# Fitting a minibinder to a Deinococcus ArsR-type protein

The site on this HTH arsR-type domain-containing protein from Deinococcus mixes greasy side chains with charged ones, many of them arginines. A binder must cover the nonpolar surface without leaving charges stranded from water or a partner. Structures and outcomes here are computed, not measured, so any statement about binding is a prediction.

Target sequence: MELQRVLSTPEELKKFADPTRMLLFRLLVGREGTLTQLGRALGLKPNLTLYHLRQLLELGLIEVVRHDDTGKHYRATALNVGISPTLRLRPEADPDSLTPPPSPAPPGGLPPLQERLHLADADRLALHAELAAVVARYAARQTPRADPCFVGVAVLSPLDGERGDP

Starting 70-residue binder: MSERLDFLKELEENAEDASPSELSKKLAEGFKRMIERIDFLSEEEKRFMKWEAEVKSPNYEEIFEFFRKR

Predicted structure:
């Protein structure tokens, strides 16, 4: 599984930029799902669910990881989907146009790690890669007998209004 | 029967009348509502995914802007 799949053509973006397909992809990050499970979770008829899954398959954003008596099991091939700078409407803002939101802490969990940093692009990318490697190392230690926990990592840019550029 | 996705379909149908910023906010709120109703997600997963939908809202805005232009 790769960290990010970058969409680089208008055709790819049109195939992904559908709220149902975006949610389907997101649900398959870190889990497997069958047509029936995903259709039920999203309240979609089987034909419509299959249509959306086929679009994600054509993009290479999901894959069939096994096929058994319950049917095909799908999984995401990447943790995230990005948009190529050549497709973005604000190309000069892309490298630094990120937003660290004021996040409420998840109740009952470990303290969230939140920090505002001033990193060069190379260091920001290295930080993200190191965090992904840590997550992957612990993912290899999974056991089917443990309750699941969900780990999300985001390295965000500030909102436009939070940039100090007059 | 399945009201979870009627909201998302309605959002797509209104895309021409709303600004990209309005659409991205509605999409994020729609994701939060759908996430809350998905039974196989733990409460911790629901909280994280709702937070994630909020922080990705500017990325949704850019997508809607792309489709408003030809």
């Amino acid at each position: 599984m790769e960290l990010q799949r970058v969409l680089s053509t208008p055709e790819e973006l049109k195939k992904f930029a559908d709220p149902t397909r975006m949610l389907l992809f997101r649900l398959l990050v870190g889990r497997e799902g069958t047509l029936t499970q995903l259709g039920r979770a999203l309240g979609l008829k089987p034909n419509l669910t299959l249509y959306h899954l086929r679009q994600l398959l054509e993009l290479g954003l999901i894959e069939v990881v096994r096929h058994d008596d319950t049917g095909k099991h799908y999984r995401a091939t990447a943790l995230n989907v990005g948009i190529s700078p050549t497709l973005r409407l604000r190309p000069e803002a892309d490298p630094d146009s990120l937003t660290p939101p004021p996040s409420p802490a998840p109740p009952g969990g470990l303290p969230p790690l939140q920090e505002r940093l001033h990193l060069a692009d190379a260091d920001r990318l290295a930080l993200h890669a190191e965090l992904a490697a840590v997550v992957a190392r612990y993912a290899a230690r999974q056991t089917p007998r443990a309750d699941p926990c969900f780990v999300g990592v985001a390295v965000l840019s500030p909102l436009d209004g939070e940039r100090g550029d007059p | 029967m399945s009201e979870r996705l009627d909201f998302l379909k309605e959002l797509e149908e209104n895309a021409e009348d709303a600004s990209p910023s309005e659409l991205s906010k509605k999409l994020a709120e729609g994701f939060k509502r759908m996430i809350e109703r998905i039974d196989f997600l733990s409460e911790e997963e629901k909280r994280f995914m709702k937070w994630e939908a909020e922080v990705k809202s500017p990325n949704y805005e850019e997508i809607f802007e792309f489709f408003r232009k030809r």

Each round makes one replacement in the baseline, the best design so far.

## Helix 3 and the N-terminal loop

Problem 1. Binder E52, in helix 3, lies against target R26 and forms a salt bridge with it. What does E52→K do?

Solution. It is disfavored by the calculation. No reliable pose emerges, so the new contacts are unknown, but lysine probably turns attraction to the arginine into repulsion.

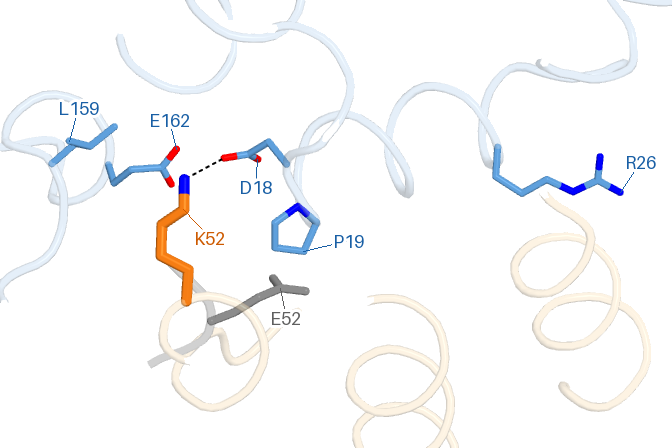
E52→K with target D18, P19 and R26, showing the old side chain gray, the new one orange and target residues blue. Dashes in these pictures mark polar contacts in a single prediction; the text follows the consensus of the predictions, so the two can differ.

Problem 2. Binder L5, in the N-terminal loop, rests on target L44. How does L5→F fare?

Solution. The calculation is essentially indifferent, and leucine stays. Phenylalanine also rests on target L44, apparently doing the same job.

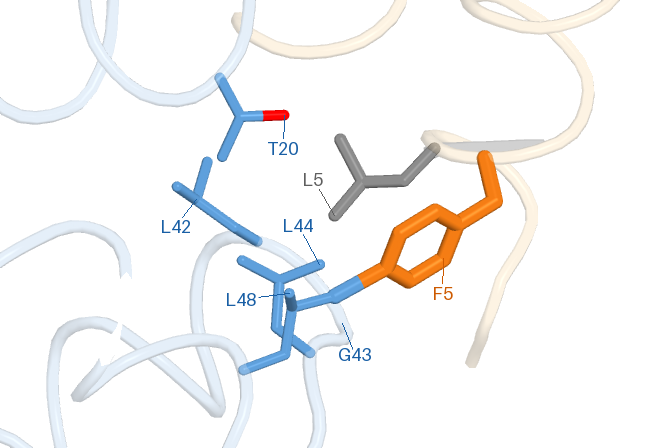
L5→F with target T20, L42 and L44.

Problem 3. Binder N59, in helix 3, has no consistent target contact. What follows from N59→E?

Solution. The replacement is favored and enters the baseline. Glutamate grazes target V81, and binder E12 no longer sits near the like-charged target D18. Longer reach or easing that repulsion may help, as may glutamate's greater liking for helices.

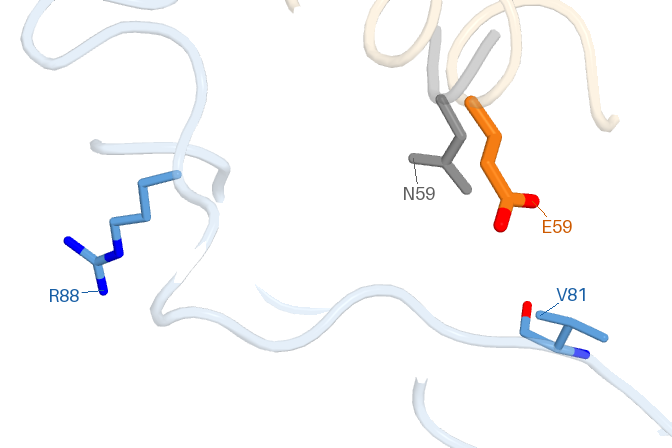
N59→E with target V81 and R88.

Problem 4. With binder E59 in place, L5 still meets target L44. What does L5→F do now?

Solution. Again the result is about level, so leucine remains. This time phenylalanine holds no lasting contact, suggesting that position 5 contributes little.

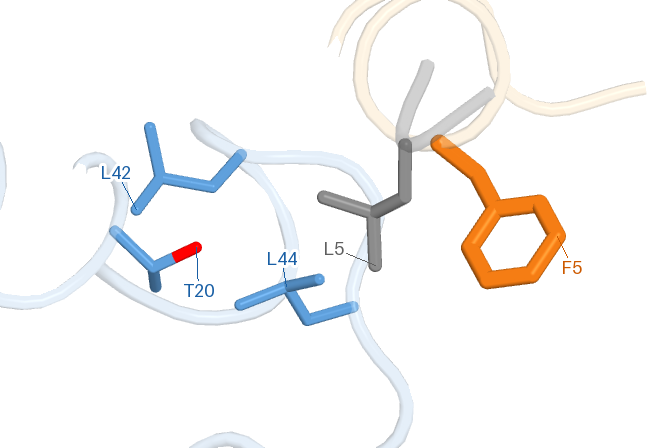
L5→F with target T20, L42 and L44.

Problem 5. Binder E59 only brushes target V81. How does E59→L compare?

Solution. The calculation favors leucine, which is carried forward. It settles against target I83, and a nonpolar side chain plausibly suits this greasy strand surface better than asparagine or glutamate. Binder W51 also gains contacts in the target's proline-rich stretch, so the cause may not be purely local.

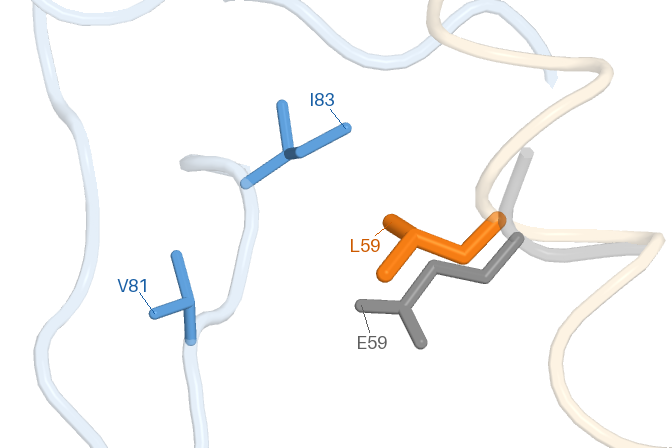
E59→L with target V81 and I83.

## Along the face of helix 3

Problem 6. Binder F67 nestles against target L13, K14 and A17. What is the effect of F67→W?

Solution. Tryptophan is disfavored. It keeps only a glancing contact with target A17, probably because its larger ring cannot sit where phenylalanine does.

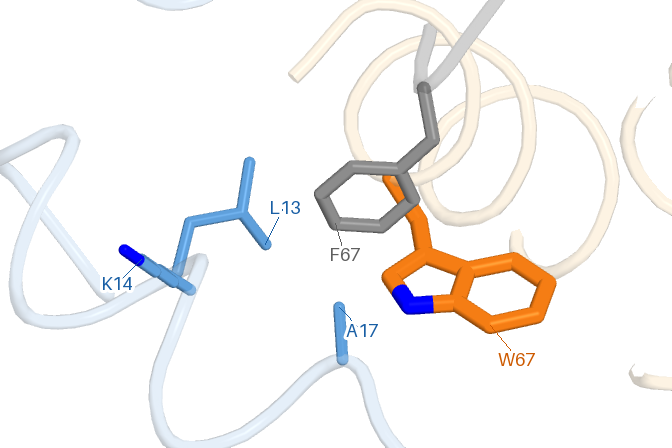
F67→W with target L13, K14 and A17.

Problem 7. Binder E52 both packs against target R26 and pairs with its charge. What happens with E52→D?

Solution. The calculation disfavors it. Aspartate retains the salt bridge but loses the packing. Taken with the lysine result, this suggests that both negative charge and glutamate's length matter.

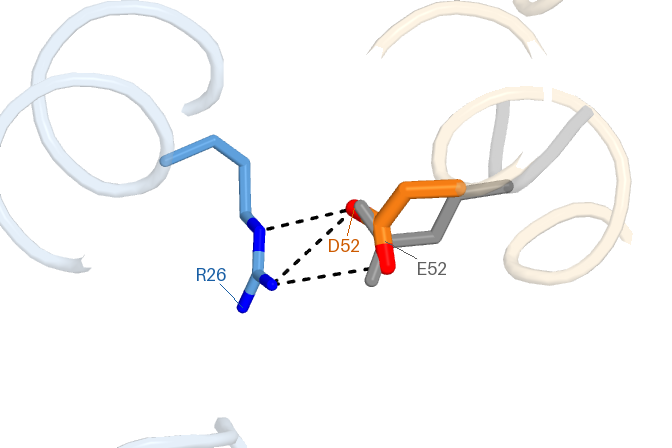
E52→D with target R26.

Problem 8. Binder I63 sits against target L13 and A17. How does I63→E fare?

Solution. It is strongly disfavored. The binder shifts, and glutamate lands against target I83 instead. The likely cost is pushing a charge into a nonpolar patch, where nothing repays its loss of water.

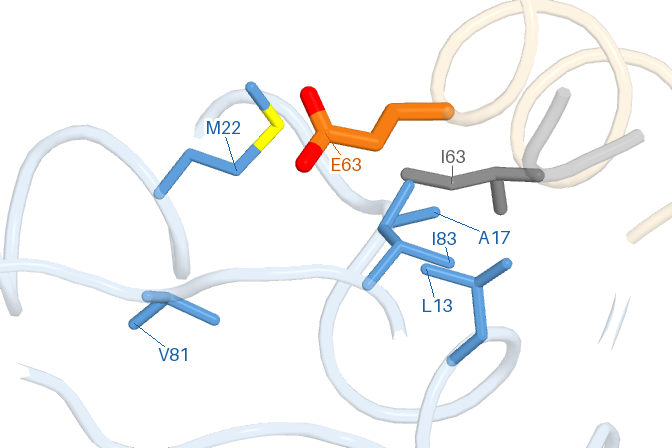
I63→E with target L13, A17 and I83.

## From the N-terminus to the start of helix 3

Problem 9. Binder I38, in the loop between helices 2 and 3, leans on target L27. What comes of I38→A?

Solution. The calculation disfavors this by a large margin. Alanine just skims target A41, and binder F40 and L41 also lose their hold on target L27. Isoleucine's bulk seems to organize the whole hydrophobic cluster.

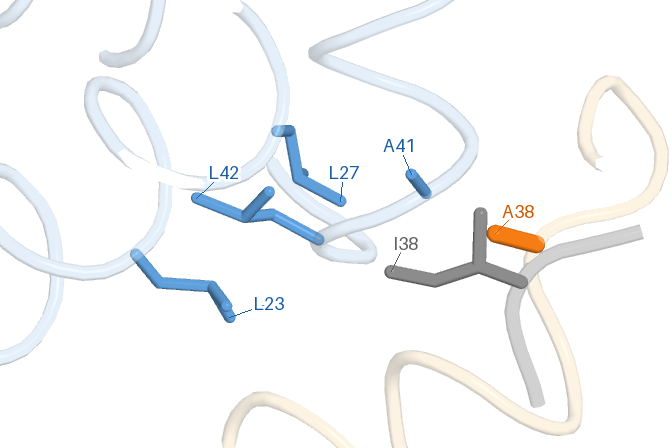
I38→A with target L23, L27, A41 and L42.

Problem 10. Binder E44, early in helix 3, contacts target F150. What does E44→D change?

Solution. It is neither favored nor disfavored, and glutamate stays. Aspartate lightly touches target P148 and F150, while binder F48 picks up packing on target F150, perhaps compensating.

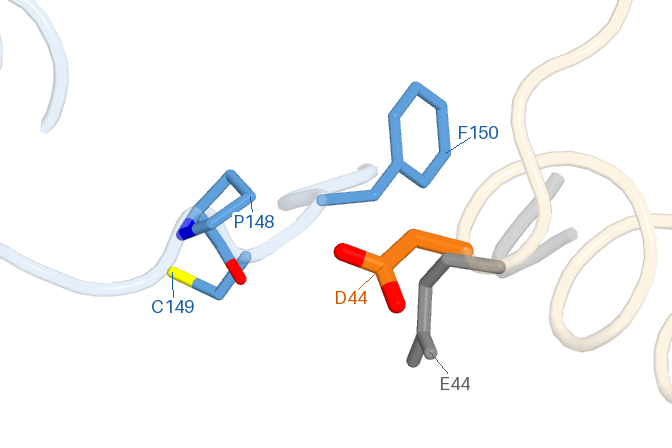
E44→D with target P148, C149 and F150.

Problem 11. Binder L27, in helix 2, lies on target P19. How is L27→Y judged?

Solution. Tyrosine is disfavored, although it still lies on target P19. Some distant contacts disappear, but the contacts offer no clear explanation.

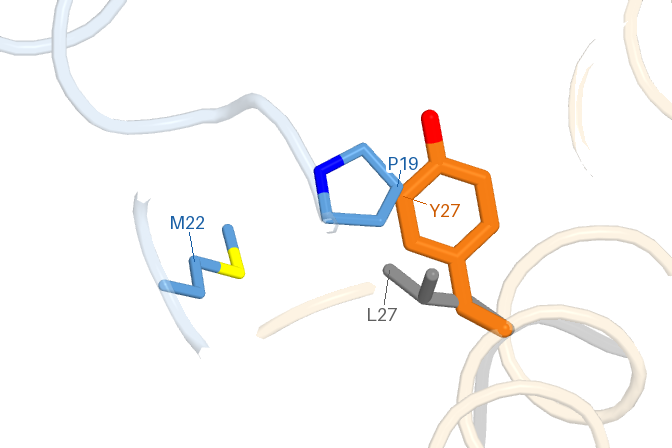
L27→Y with target P19 and M22.

Problem 12. Binder S2, in the N-terminal loop, makes faint contact with target G43. What follows from S2→N?

Solution. The outcome is effectively a tie, leaving serine in place. Asparagine finds no steady partner, but there was probably little to lose.

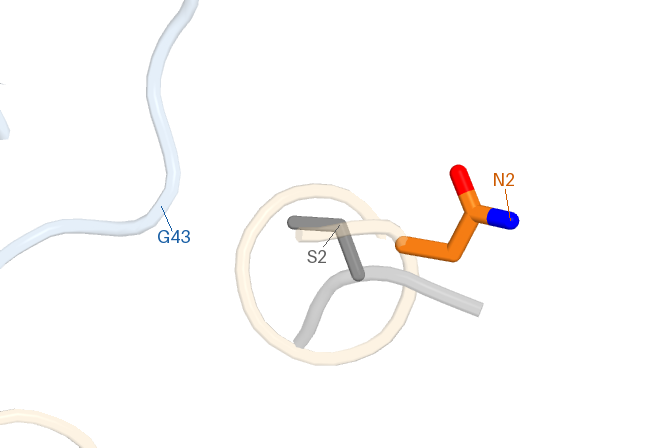
S2→N with target G43.

Problem 13. Binder L41, in the loop before helix 3, presses on target L27. What does L41→I do?

Solution. This swap is disfavored by the calculation. Isoleucine only grazes target L27 and R31. It has leucine's size but branches closer to the backbone, which may spoil the fit.

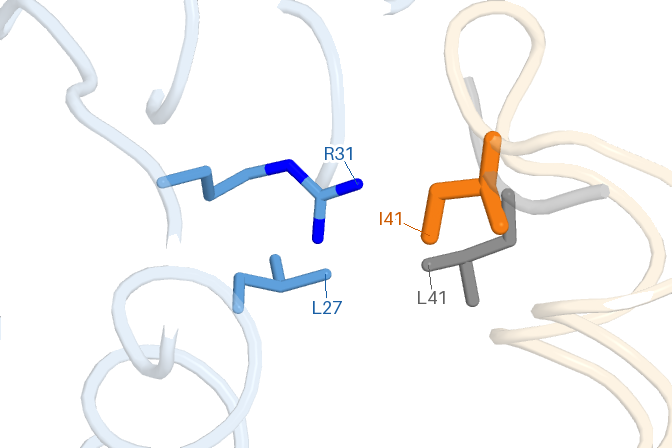
L41→I with target L27 and R31.

Problem 14. Binder K26, in helix 2, makes no regular contact with the target. What is the result of K26→I?

Solution. Isoleucine is favored and joins the baseline, though it makes no regular contact either. Elsewhere, binder L5 gains packing on target L44 and binder I38 on target A41, while binder W51 loses contacts. The effect is presumably indirect, perhaps through the binder's own packing.

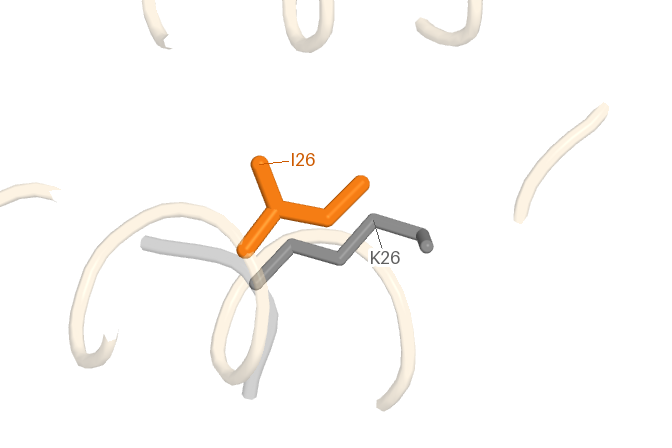
K26→I, with no target residue near enough to draw.

Problem 15. Binder R4, in the N-terminal loop, hydrogen-bonds to the backbone of target R40 and A41 and touches target L42. How does R4→I compare?

Solution. The calculation has no real preference, so arginine stays. Isoleucine packs against target T20, L42 and L44, while binder L5 lets go of target L44. Nonpolar contact may roughly offset the lost hydrogen bonds.

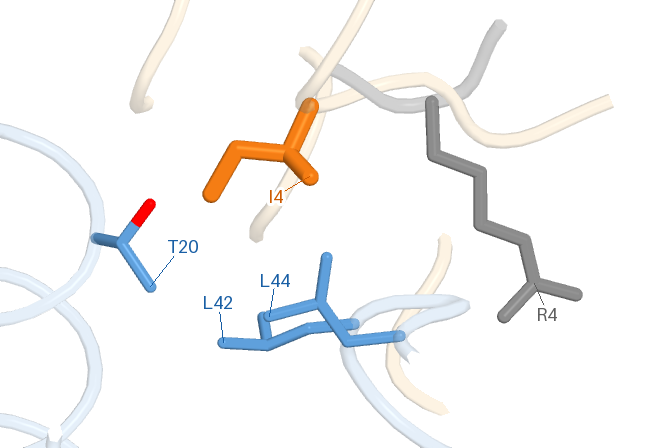
R4→I with target T20, L42 and L44, the old binder laid onto the new pose.

Problem 16. Binder M34, in helix 2, fits against target L23 and L42. What happens with M34→I?

Solution. The calculation favors it, and it is kept. Isoleucine touches the same leucines, so the contacts do not explain the gain. A less flexible side chain may give up less freedom on binding.

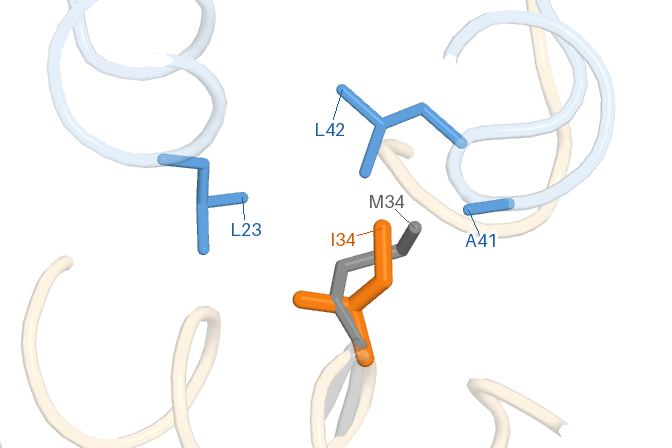
M34→I with target L23, A41 and L42.

## The whole interface

The best design combines K26→I, M34→I and N59→L, the last reached by way of glutamate. The calculation strongly favors it over the start, and its interface is predicted with confidence.

Final sequence: MSERLDFLKELEENAEDASPSELSKILAEGFKRIIERIDFLSEEEKRFMKWEAEVKSPLYEEIFEFFRKR

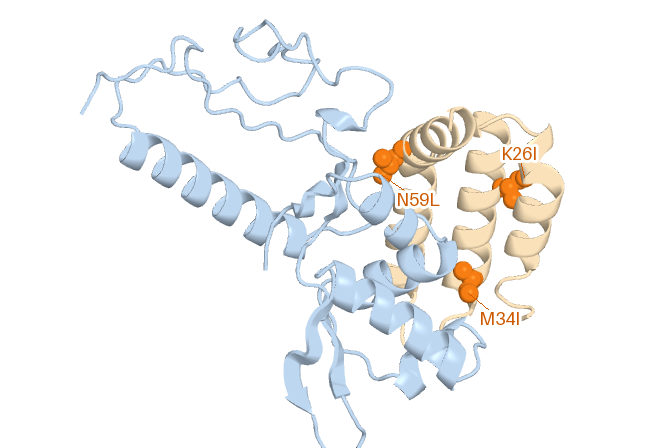
The final complex, with the target pale blue, the binder pale orange and side chains that differ from the start as orange spheres.

## What this target wants from a binder

The predictions favor well-fitted nonpolar side chains in two regions. Around target L23, L27 and L42, they prefer binder I34, I38 and L41. Around target L13, A17 and I83, they prefer binder L59, I63 and F67. Between these regions, target R26 is best served by glutamate at binder position 52.

Binder L27 is preferred to tyrosine on target P19, and binder I26 is favored without direct contact. Binder positions 2, 4, 5 and 44 tolerate the replacements tried. Binder F31, F40 and F66 add aromatic packing, and binder E45 pairs with target R31, but these go untested.

Above all, the predictions argue against a charge at binder position 63 and against shrinking position 38. They also disfavor lysine or aspartate at 52, tryptophan at 67 and isoleucine at 41.